# Lactococcal Arsenate Reductase and a Nanobody: Side Chains at a Helical Surface

The target is arsenate reductase from *Lactococcus*; the sequence shown may be one domain of it.

Target sequence: MIRVYGEDKEKTLQKCVDWMCSHDLPFERVTKKNVNKEIVIDILKLTEGGFDDCVKNGYHAALNNCSFTEALNFIVKNPAILKEPIFFSETKLVVGFQIENLSVFLPRNQRGRGI

Starting binder, a nanobody numbered, like the target, sequentially along the chain shown: EVQLVESGGGLVQAGDSLRLSCTASGRLSSLADVAWFRQAPGKEREFVSVIQPLLGDTDYADSVRGRFSISADSAKNTVYLQMNSLKPEDTAVYYCAVAVPNPDYDYGDPSDYDHWGQGTQVTVSS

Backbone model:
């Protein structure tokens, strides 16, 4: 199941959602109030660069200079510091509005490099 | 070990202003909340104000909202409490406190704070 986090730039996000619907990719939304430790860990496991890949740029130094537990607790208390949008499944992660990147969620026989 | 030192207390008249300072010695996480509490004689400590310096988020007890202002100077490792329009009811020992991030904590509850200063006396005469 693909999960979608983010409320920023709703019209631009809707284009990504419409693309997913047109490709028969079911998803569910994650709201800021529903962000918990498990969700943040699920996202972090899928990153290559940890917090740098999923947290807004102004917070990277602070989060990387404290314990993982402290950083995790801070994000859960303040989920607005996460980048928006984040698209994630059990195995795949896309951060941002680039529709062409969403093709990673398609079965391999349907993937296109342009979209 | 972080140590907190309050300063700026004193004796003033009703309607006056004071500015309290809380300076941390040692390493203080930028993710921590910094709060002011106060304790009047014979009463329990009560929440006054809180700031998260990285986010800039602040909150106030209803009894001081609009009269008190909290701010931070991260370069000086210091948090300030500007107290305007002081009343005799504001007479108390004022304490600075720090809490590490905890999504379940109540910033108005003294038991959720990990480090405390020694306090500074504020006395407001009528």
């Amino acid at each position: 199941m693909i999960r979608v986090y983010g409320e920023d730039k709703e019209k631009t996000l809707q284009k990504c959602v419409d693309w997913m619907c047109s490709h028969d990719l079911p998803f569910e939304r994650v709201t800021k109030k529903n962000v918990n430790k498990e969700i943040v860990i699920d996202i972090l496991k899928l990153t290559e660069g940890g917090f740098d890949d999923c947290v807004k740029n102004g917070y990277h130094a602070a989060l990387n200079n404290c314990s993982f537990t402290e950083a995790l607790n801070f994000i859960v208390k303040n989920p607005a510091i996460l980048k928006e949008p984040i698209f994630f499944s059990e195995t795949k992660l896309v951060v941002g509005f680039q529709i062409e990147n969403l093709s990673v969620f398609l079965p391999r026989n349907q993937r296109g490099r342009g979209i | 070990e972080v140590q907190l030192v309050e300063s700026g207390g004193g004796l003033v008249q009703a309607g006056d202003s004071l500015r309290l300072s809380c300076t941390a010695s040692g390493r203080l996480s930028s993710l921590a909340d910094v709060a002011w509490f106060r304790q009047a004689p014979g009463k329990e400590r009560e929440f006054v104000s809180v700031i998260q310096p990285l986010l800039g988020d602040t909150d106030y007890a209803d009894s001081v909202r609009g009269r008190f202002s909290i701010s931070a100077d991260s370069a000086k490792n210091t948090v300030y409490l500007q107290m305007n329009s002081l009343k005799p009811e504001d007479t108390a020992v004022y304490y600075c406190a720090v809490a590490v991030p905890n999504p379940d904590y109540d910033y108005g509850d003294p038991s959720d704070y990990d480090h405390w200063g020694q306090g500074t006396q504020v006395t407001v005469s009528s």

The structures and binding effects described here are computed predictions, not laboratory measurements.

## CDR2 and CDR1 around Phe74

Trial 1 takes the starting design as its template, the name used throughout for the best design so far. The mutation is glutamine 52 to methionine, in CDR2 of the binder. Gln52 lies against the target's Phe74, a helix residue. Methionine is similar in length but trades the polar amide for a nonpolar thioether. Binding of the binder after glutamine 52 to methionine is predicted to be far worse than that of the template, which stays as it was. The model offers no reliable placement of the variant, so there are no new contacts to read. A nonpolar side chain beside Phe74 is not unfavorable in itself, and the cause remains open.

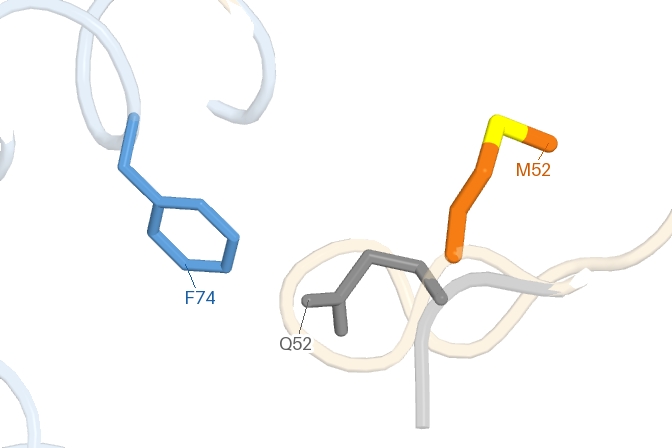
Glutamine 52 to methionine, with the old side chain in gray, the new one in orange and the target's Phe74 in blue; the variant is laid onto the earlier design's pose. In every panel, a dashed line is a polar contact in that particular model; the discussion ignores those that don't recur across predictions.

Trial 2 turns to CDR1 and the mutation leucine 31 to phenylalanine. In the template, Leu31 reaches four target residues: Leu63, Cys66, Glu70 and Phe74. The mutation keeps the side chain nonpolar but replaces a compact branched group with a larger aromatic ring. Model output for leucine 31 to phenylalanine: strongly impaired binding to the target. The template keeps Leu31. Again the variant has no dependable pose. A plausible reading is that the ring is too bulky for a spot already bordered by several target residues.

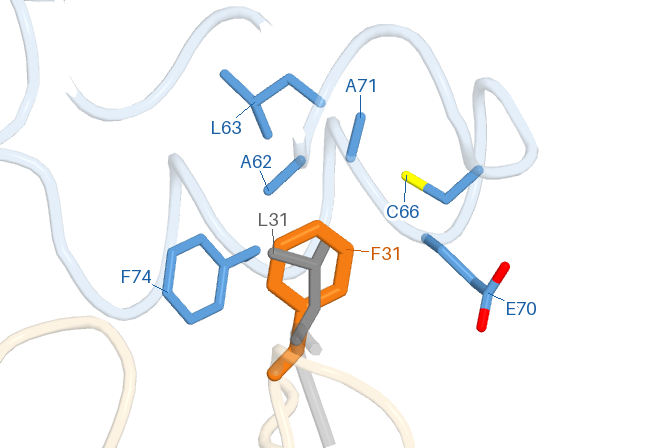
Leucine 31 to phenylalanine, shown with the target's Ala62, Leu63, Cys66, Glu70, Ala71 and Phe74.

## CDR3 and CDR2, from Glu70 to Lys77

In trial 3 the mutation is valine 100 to leucine, in CDR3. Val100 sits at the margin of the interface, with only a glancing contact to the target's Glu70. Leucine is also nonpolar, with one more carbon. Under valine 100 to leucine, binding to the target is predicted to be better, and Leu100 enters the template. The new side chain makes the same slight contact with Glu70 as the old one, so the listed contacts do not explain the gain.

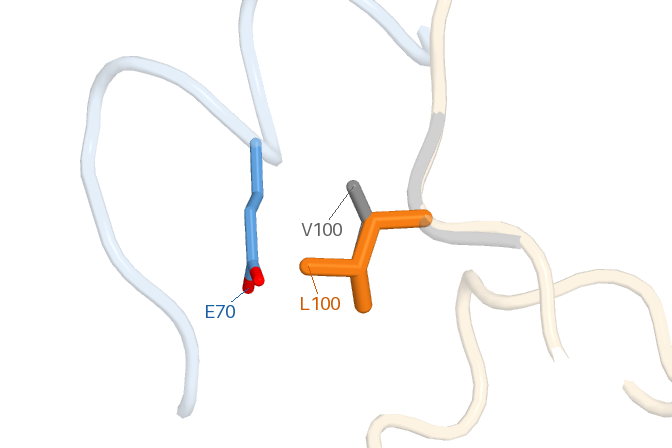
Valine 100 to leucine, near the target's Glu70.

Trial 4 returns to CDR2 with leucine 54 to tryptophan. Leu54 rests against Tyr59, Ala62 and Phe74 of the target, a largely nonpolar patch. Tryptophan offers a much larger aromatic surface. Binding of the binder after leucine 54 to tryptophan is predicted to be far worse than that of the template, so Leu54 stays. No trustworthy pose emerges for the variant. The likely difficulty is size: the double ring needs far more room than leucine does.

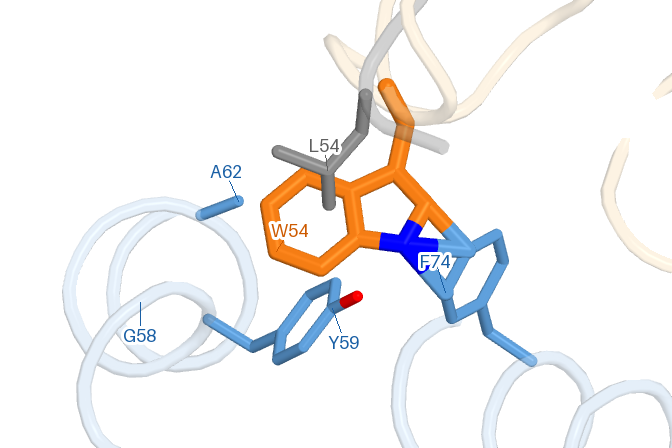
Leucine 54 to tryptophan, with the target's Gly58, Tyr59, Ala62 and Phe74.

Trial 5 tests tyrosine 105 to serine in CDR3. Tyr105 lies along the target's Lys77, a helix residue with a long, positively charged side chain. The mutation removes an aromatic ring and leaves a small hydroxyl group. Model output for tyrosine 105 to serine: improved binding to the target. Ser105 joins Leu100 in the template. In place of the tyrosine's packing, the serine side chain makes a hydrogen bond to Lys77. A small polar group probably suits this charged residue better than the ring did.

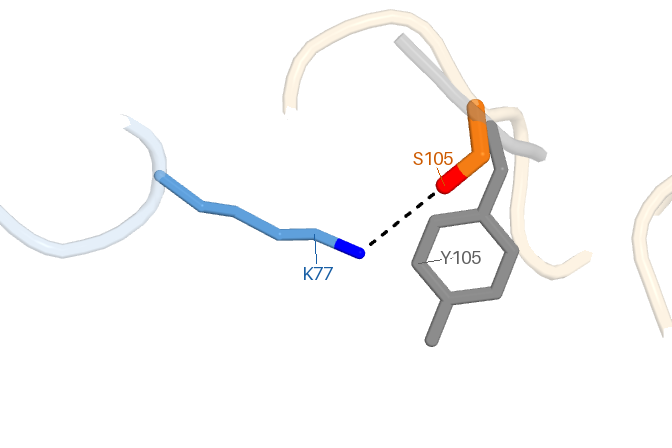
Tyrosine 105 to serine, beside the target's Lys77.

## CDR3 at Asn102

Trial 6 makes the mutation asparagine 102 to tyrosine. Asn102, also in CDR3, has only marginal contact with the target's Lys77. Tyrosine adds an aromatic ring and considerable bulk. Under asparagine 102 to tyrosine, binding to the target is predicted to be worse, and the template keeps its asparagine. Tyr102 has the same marginal contact with Lys77, so the extra surface finds no new partner on the target. The contacts do not account for the loss.

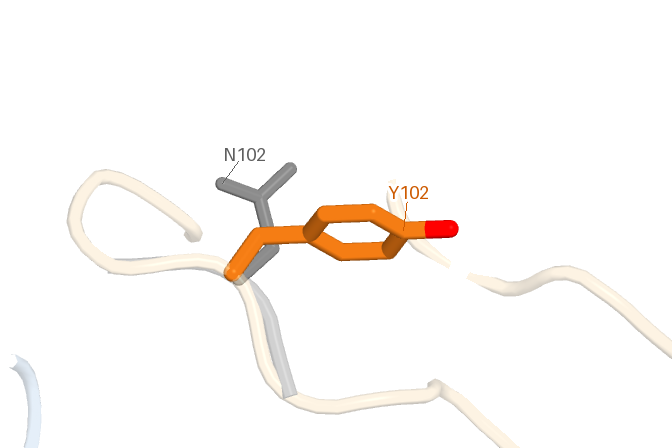
Asparagine 102 to tyrosine, a position with no target residue close enough to be drawn.

Trial 7 goes the other way in size at the same position: asparagine 102 to serine. The residue being replaced is still the one that grazes Lys77. Serine is smaller but remains polar and uncharged. Binding of the binder after asparagine 102 to serine is predicted to be worse than that of the template, which again stays unchanged. Ser102 lightly meets both Asn73 and Lys77 of the target. Elsewhere, in CDR1, the binder's Ser29 loses its hydrogen bond to Glu70. That loss may contribute, though it lies away from the mutated residue.

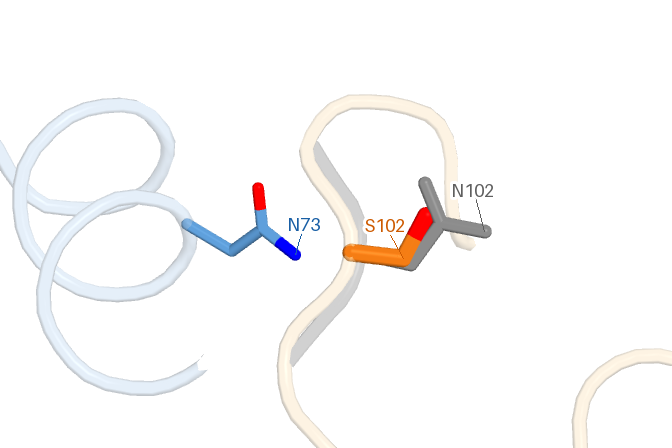
Asparagine 102 to serine, with the target's Asn73.

## CDR1 beside Lys77 and Ala62

In trial 8 the mutation is aspartate 33 to glutamine. Asp33, in CDR1, forms a salt bridge with the target's Lys77 in the current template. Glutamine is longer and still polar, but carries no charge. Model output for aspartate 33 to glutamine: impaired binding to the target. Asp33 is retained. Gln33 has no lasting contact with the target. Around it, the binder's Ser105 exchanges its side-chain hydrogen bond to Lys77 for one made by its backbone, and Tyr107 comes to rest against the same lysine. These replacements do not seem to make up for the lost pairing of opposite charges.

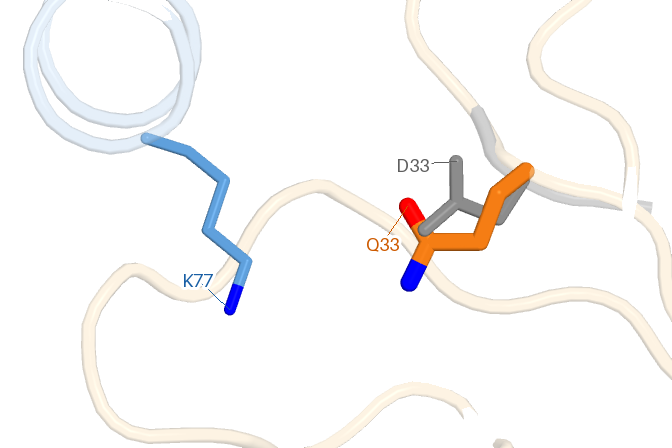
Aspartate 33 to glutamine, near the target's Lys77.

Trial 9 examines another CDR1 residue through serine 30 to proline. Ser30 only brushes the target's Ala62. Proline exchanges the small polar side chain for a nonpolar ring. Under serine 30 to proline, binding to the target is predicted to be better. The template now carries Pro30, Leu100 and Ser105. Pro30 settles against both Ala62 and Cys66, where the serine had made only slight contact. The added nonpolar contact with these small residues is a reasonable explanation.

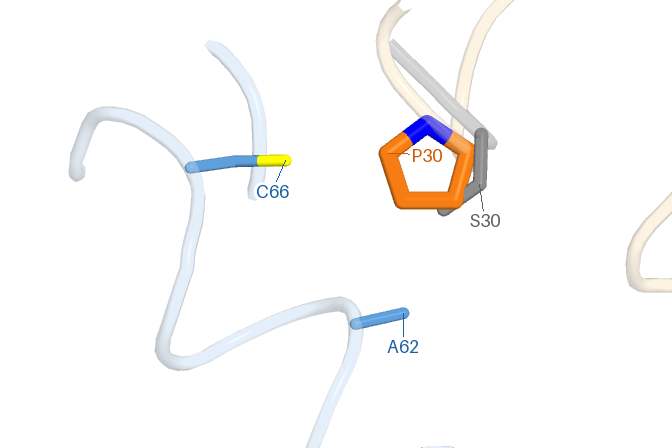
Serine 30 to proline, with the target's Ala62 and Cys66.

## Pro101 and Asp33 across Asn73, Phe74 and Lys77

Trial 10 applies proline 101 to leucine in CDR3. Pro101 rests on Asn73 and Phe74 of the target, and its backbone makes a hydrogen bond to Asn73. Leucine is likewise nonpolar, but flexible where proline is a closed ring. Binding of the binder after proline 101 to leucine is predicted to be far worse than that of the template, so Pro101 remains. Leu101 keeps only faint contacts with Glu70 and Asn73. The backbone hydrogen bond and the contact with Phe74 are gone, and Pro30 loses its hold on Cys66. Losing this group of contacts is consistent with the large drop.

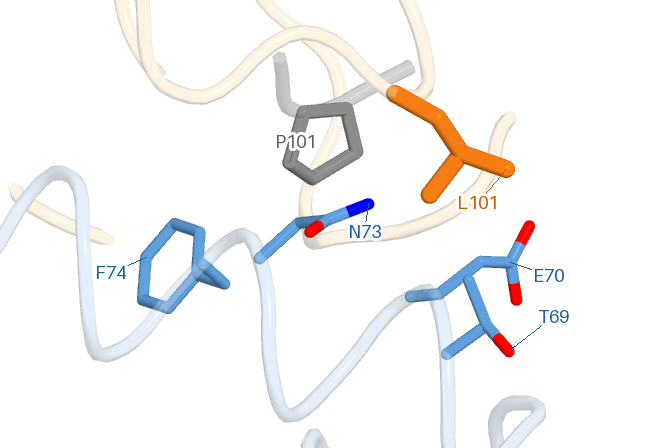
Proline 101 to leucine, with the target's Thr69, Glu70, Asn73 and Phe74.

Trial 11 revisits the CDR1 acid, this time with aspartate 33 to phenylalanine. In the template, Asp33 still holds its salt bridge with Lys77. Phenylalanine replaces the negative charge with a large nonpolar ring, and an aromatic target residue, Phe74, is nearby. Model output for aspartate 33 to phenylalanine: strongly impaired binding to the target. The template keeps Asp33. The new ring does pack against Phe74, while Ser105 again switches from a side-chain to a backbone hydrogen bond with Lys77. As with glutamine, the lysine loses its charged partner, and the aromatic contact does not appear to compensate.

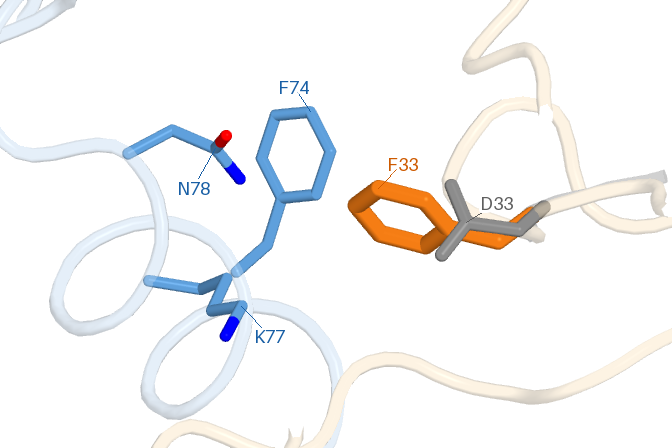
Aspartate 33 to phenylalanine, with the target's Phe74, Lys77 and Asn78.

## The outer part of CDR3

Trial 12 comes back to position 102 with asparagine 102 to aspartate. Asn102 remains at the edge, just within reach of Lys77. Aspartate nearly matches its size and adds a negative charge, which could in principle attract the lysine. Under asparagine 102 to aspartate, binding to the target is predicted to be about unaffected, and the template stays as it is. Asp102 has the same marginal contact with Lys77 and forms no salt bridge. With contacts unchanged, a similar result is unsurprising.

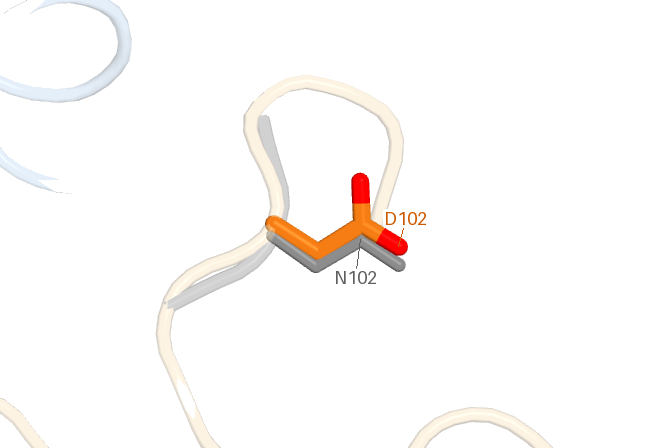
Asparagine 102 to aspartate, with no target residue close enough to be drawn.

Trial 13 tries leucine 100 to isoleucine. Leu100, carried since trial 3, lightly meets Glu70. Isoleucine has the same atoms as leucine, arranged with the branch next to the backbone. Binding of the binder after leucine 100 to isoleucine is predicted to be worse than that of the template, and Leu100 stays. Ile100 has no lasting contact with the target. Size and polarity are matched here, so side-chain shape is the likelier factor; valine, also less favored than leucine, shares isoleucine's branching beside the backbone.

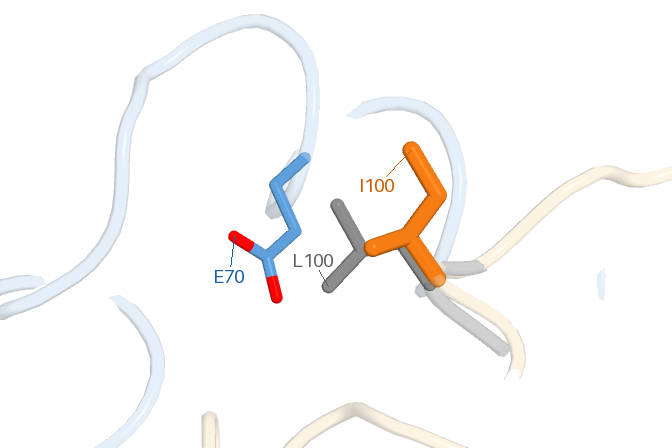
Leucine 100 to isoleucine, near the target's Glu70.

Trial 14 moves along CDR3 to aspartate 109 to leucine. Asp109 has no steady contact with the target. The mutation exchanges a negative charge for a nonpolar side chain. Model output for aspartate 109 to leucine: essentially unaltered binding to the target. The template keeps Asp109. Leu109 makes no steady contact either, which fits a position outside the working interface.

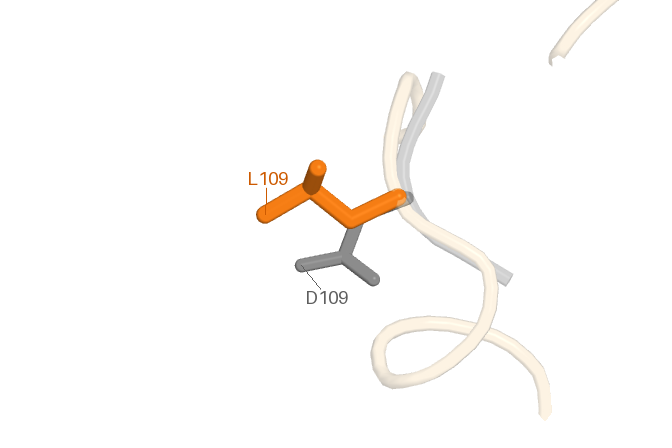
Aspartate 109 to leucine, a position with no target residue close enough to be drawn.

## The leucines of CDR2 and CDR1

Trial 15 introduces leucine 55 to phenylalanine in CDR2. Leu55 lies against Tyr59, Phe74 and Asn78 of the target. Phenylalanine is larger and could extend that nonpolar surface. Under leucine 55 to phenylalanine, binding to the target is predicted to be far worse, so Leu55 is kept. Phe55 retains all three contacts and even adds Ile81. The contact list therefore does not explain the loss; it shows only that reaching more residues is no guarantee of better predicted binding.

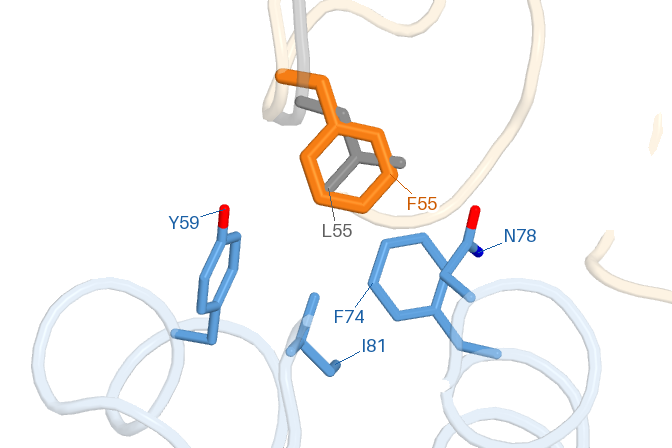
Leucine 55 to phenylalanine, with the target's Tyr59, Phe74, Asn78 and Ile81.

In trial 16 the mutation is leucine 31 to tyrosine. Leu31 in CDR1 now contacts Ala62 as well as Leu63, Cys66, Glu70 and Phe74. Tyrosine brings an aromatic ring like phenylalanine's, plus a hydroxyl group. Binding of the binder after leucine 31 to tyrosine is predicted to be far worse than that of the template, which retains Leu31. The variant lacks a pose that can be trusted. Since phenylalanine fares similarly here, the bulk of the ring is the simplest shared explanation.

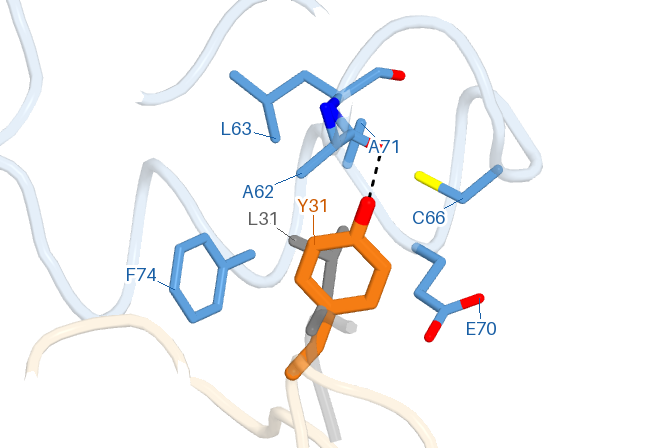
Leucine 31 to tyrosine, with the target's Ala62, Leu63, Cys66, Glu70, Ala71 and Phe74.

Trial 17 makes the mutation leucine 54 to aspartate. Leu54 still covers Tyr59, Ala62 and Phe74. Aspartate is close to leucine in size but negatively charged. Model output for leucine 54 to aspartate: strongly impaired binding to the target. Leu54 stays in the template. The model cannot place this variant with confidence. A charge facing a mostly nonpolar patch is a likely cause, just as excess bulk is for tryptophan at the same position.

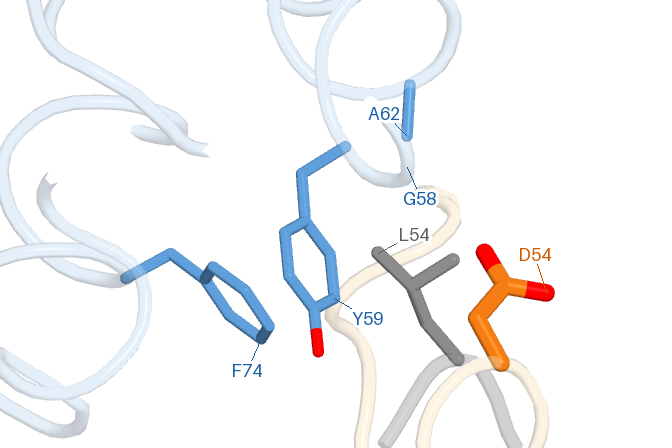
Leucine 54 to aspartate, laid onto the earlier design's pose, with the target's Gly58, Tyr59, Ala62 and Phe74.

## The assembled interface

The best design overall is the template left after trial 17. It differs from the start by serine 30 to proline, valine 100 to leucine and tyrosine 105 to serine, and its predicted binding is far better. The modelled interface carries moderate confidence.

Final binder: EVQLVESGGGLVQAGDSLRLSCTASGRLSPLADVAWFRQAPGKEREFVSVIQPLLGDTDYADSVRGRFSISADSAKNTVYLQMNSLKPEDTAVYYCAVALPNPDSDYGDPSDYDHWGQGTQVTVSS

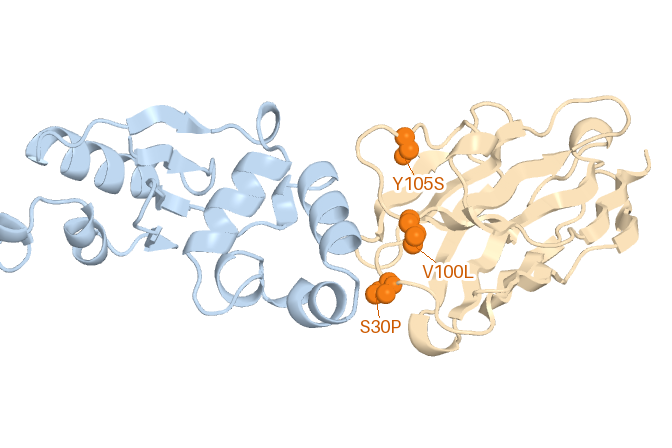
The whole final complex, with the target in pale blue, the binder in pale orange, and the changed side chains Pro30, Leu100 and Ser105 as orange spheres.

## What this target wants from a binder

The predictions favor a nonpolar center built from leucines. Leu31, Leu54 and Leu55 of the binder cover the target's Phe74 and its neighbors, including Tyr59, Ala62 and Cys66. Larger aromatic side chains are strongly disfavored at all three positions, and a negative charge is strongly disfavored at position 54. Gln52 also lies on Phe74 and is best left alone on present evidence, since methionine, the only replacement tried, fares far worse for reasons the model does not reveal.

Around that center, proline suits two places. Pro30 adds contact with Ala62 and Cys66, while Pro101 meets Asn73 and Phe74 and supports a backbone hydrogen bond to Asn73.

Lys77 calls for polar and charged partners: an acid at position 33, where both uncharged replacements lose the salt bridge, and a small hydroxyl side chain at position 105. An acid at position 102 brings no clear benefit, so a negative charge near the lysine helps only where it can actually pair with it.

At the edge, leucine is favored over valine and isoleucine at position 100, probably because of shape. Position 102 accepts asparagine or aspartate about equally but not tyrosine or serine, and position 109 appears neutral to the one change tried. What to avoid, above all, is adding bulk to the leucine center or giving up the charge at position 33 in exchange for more contact surface.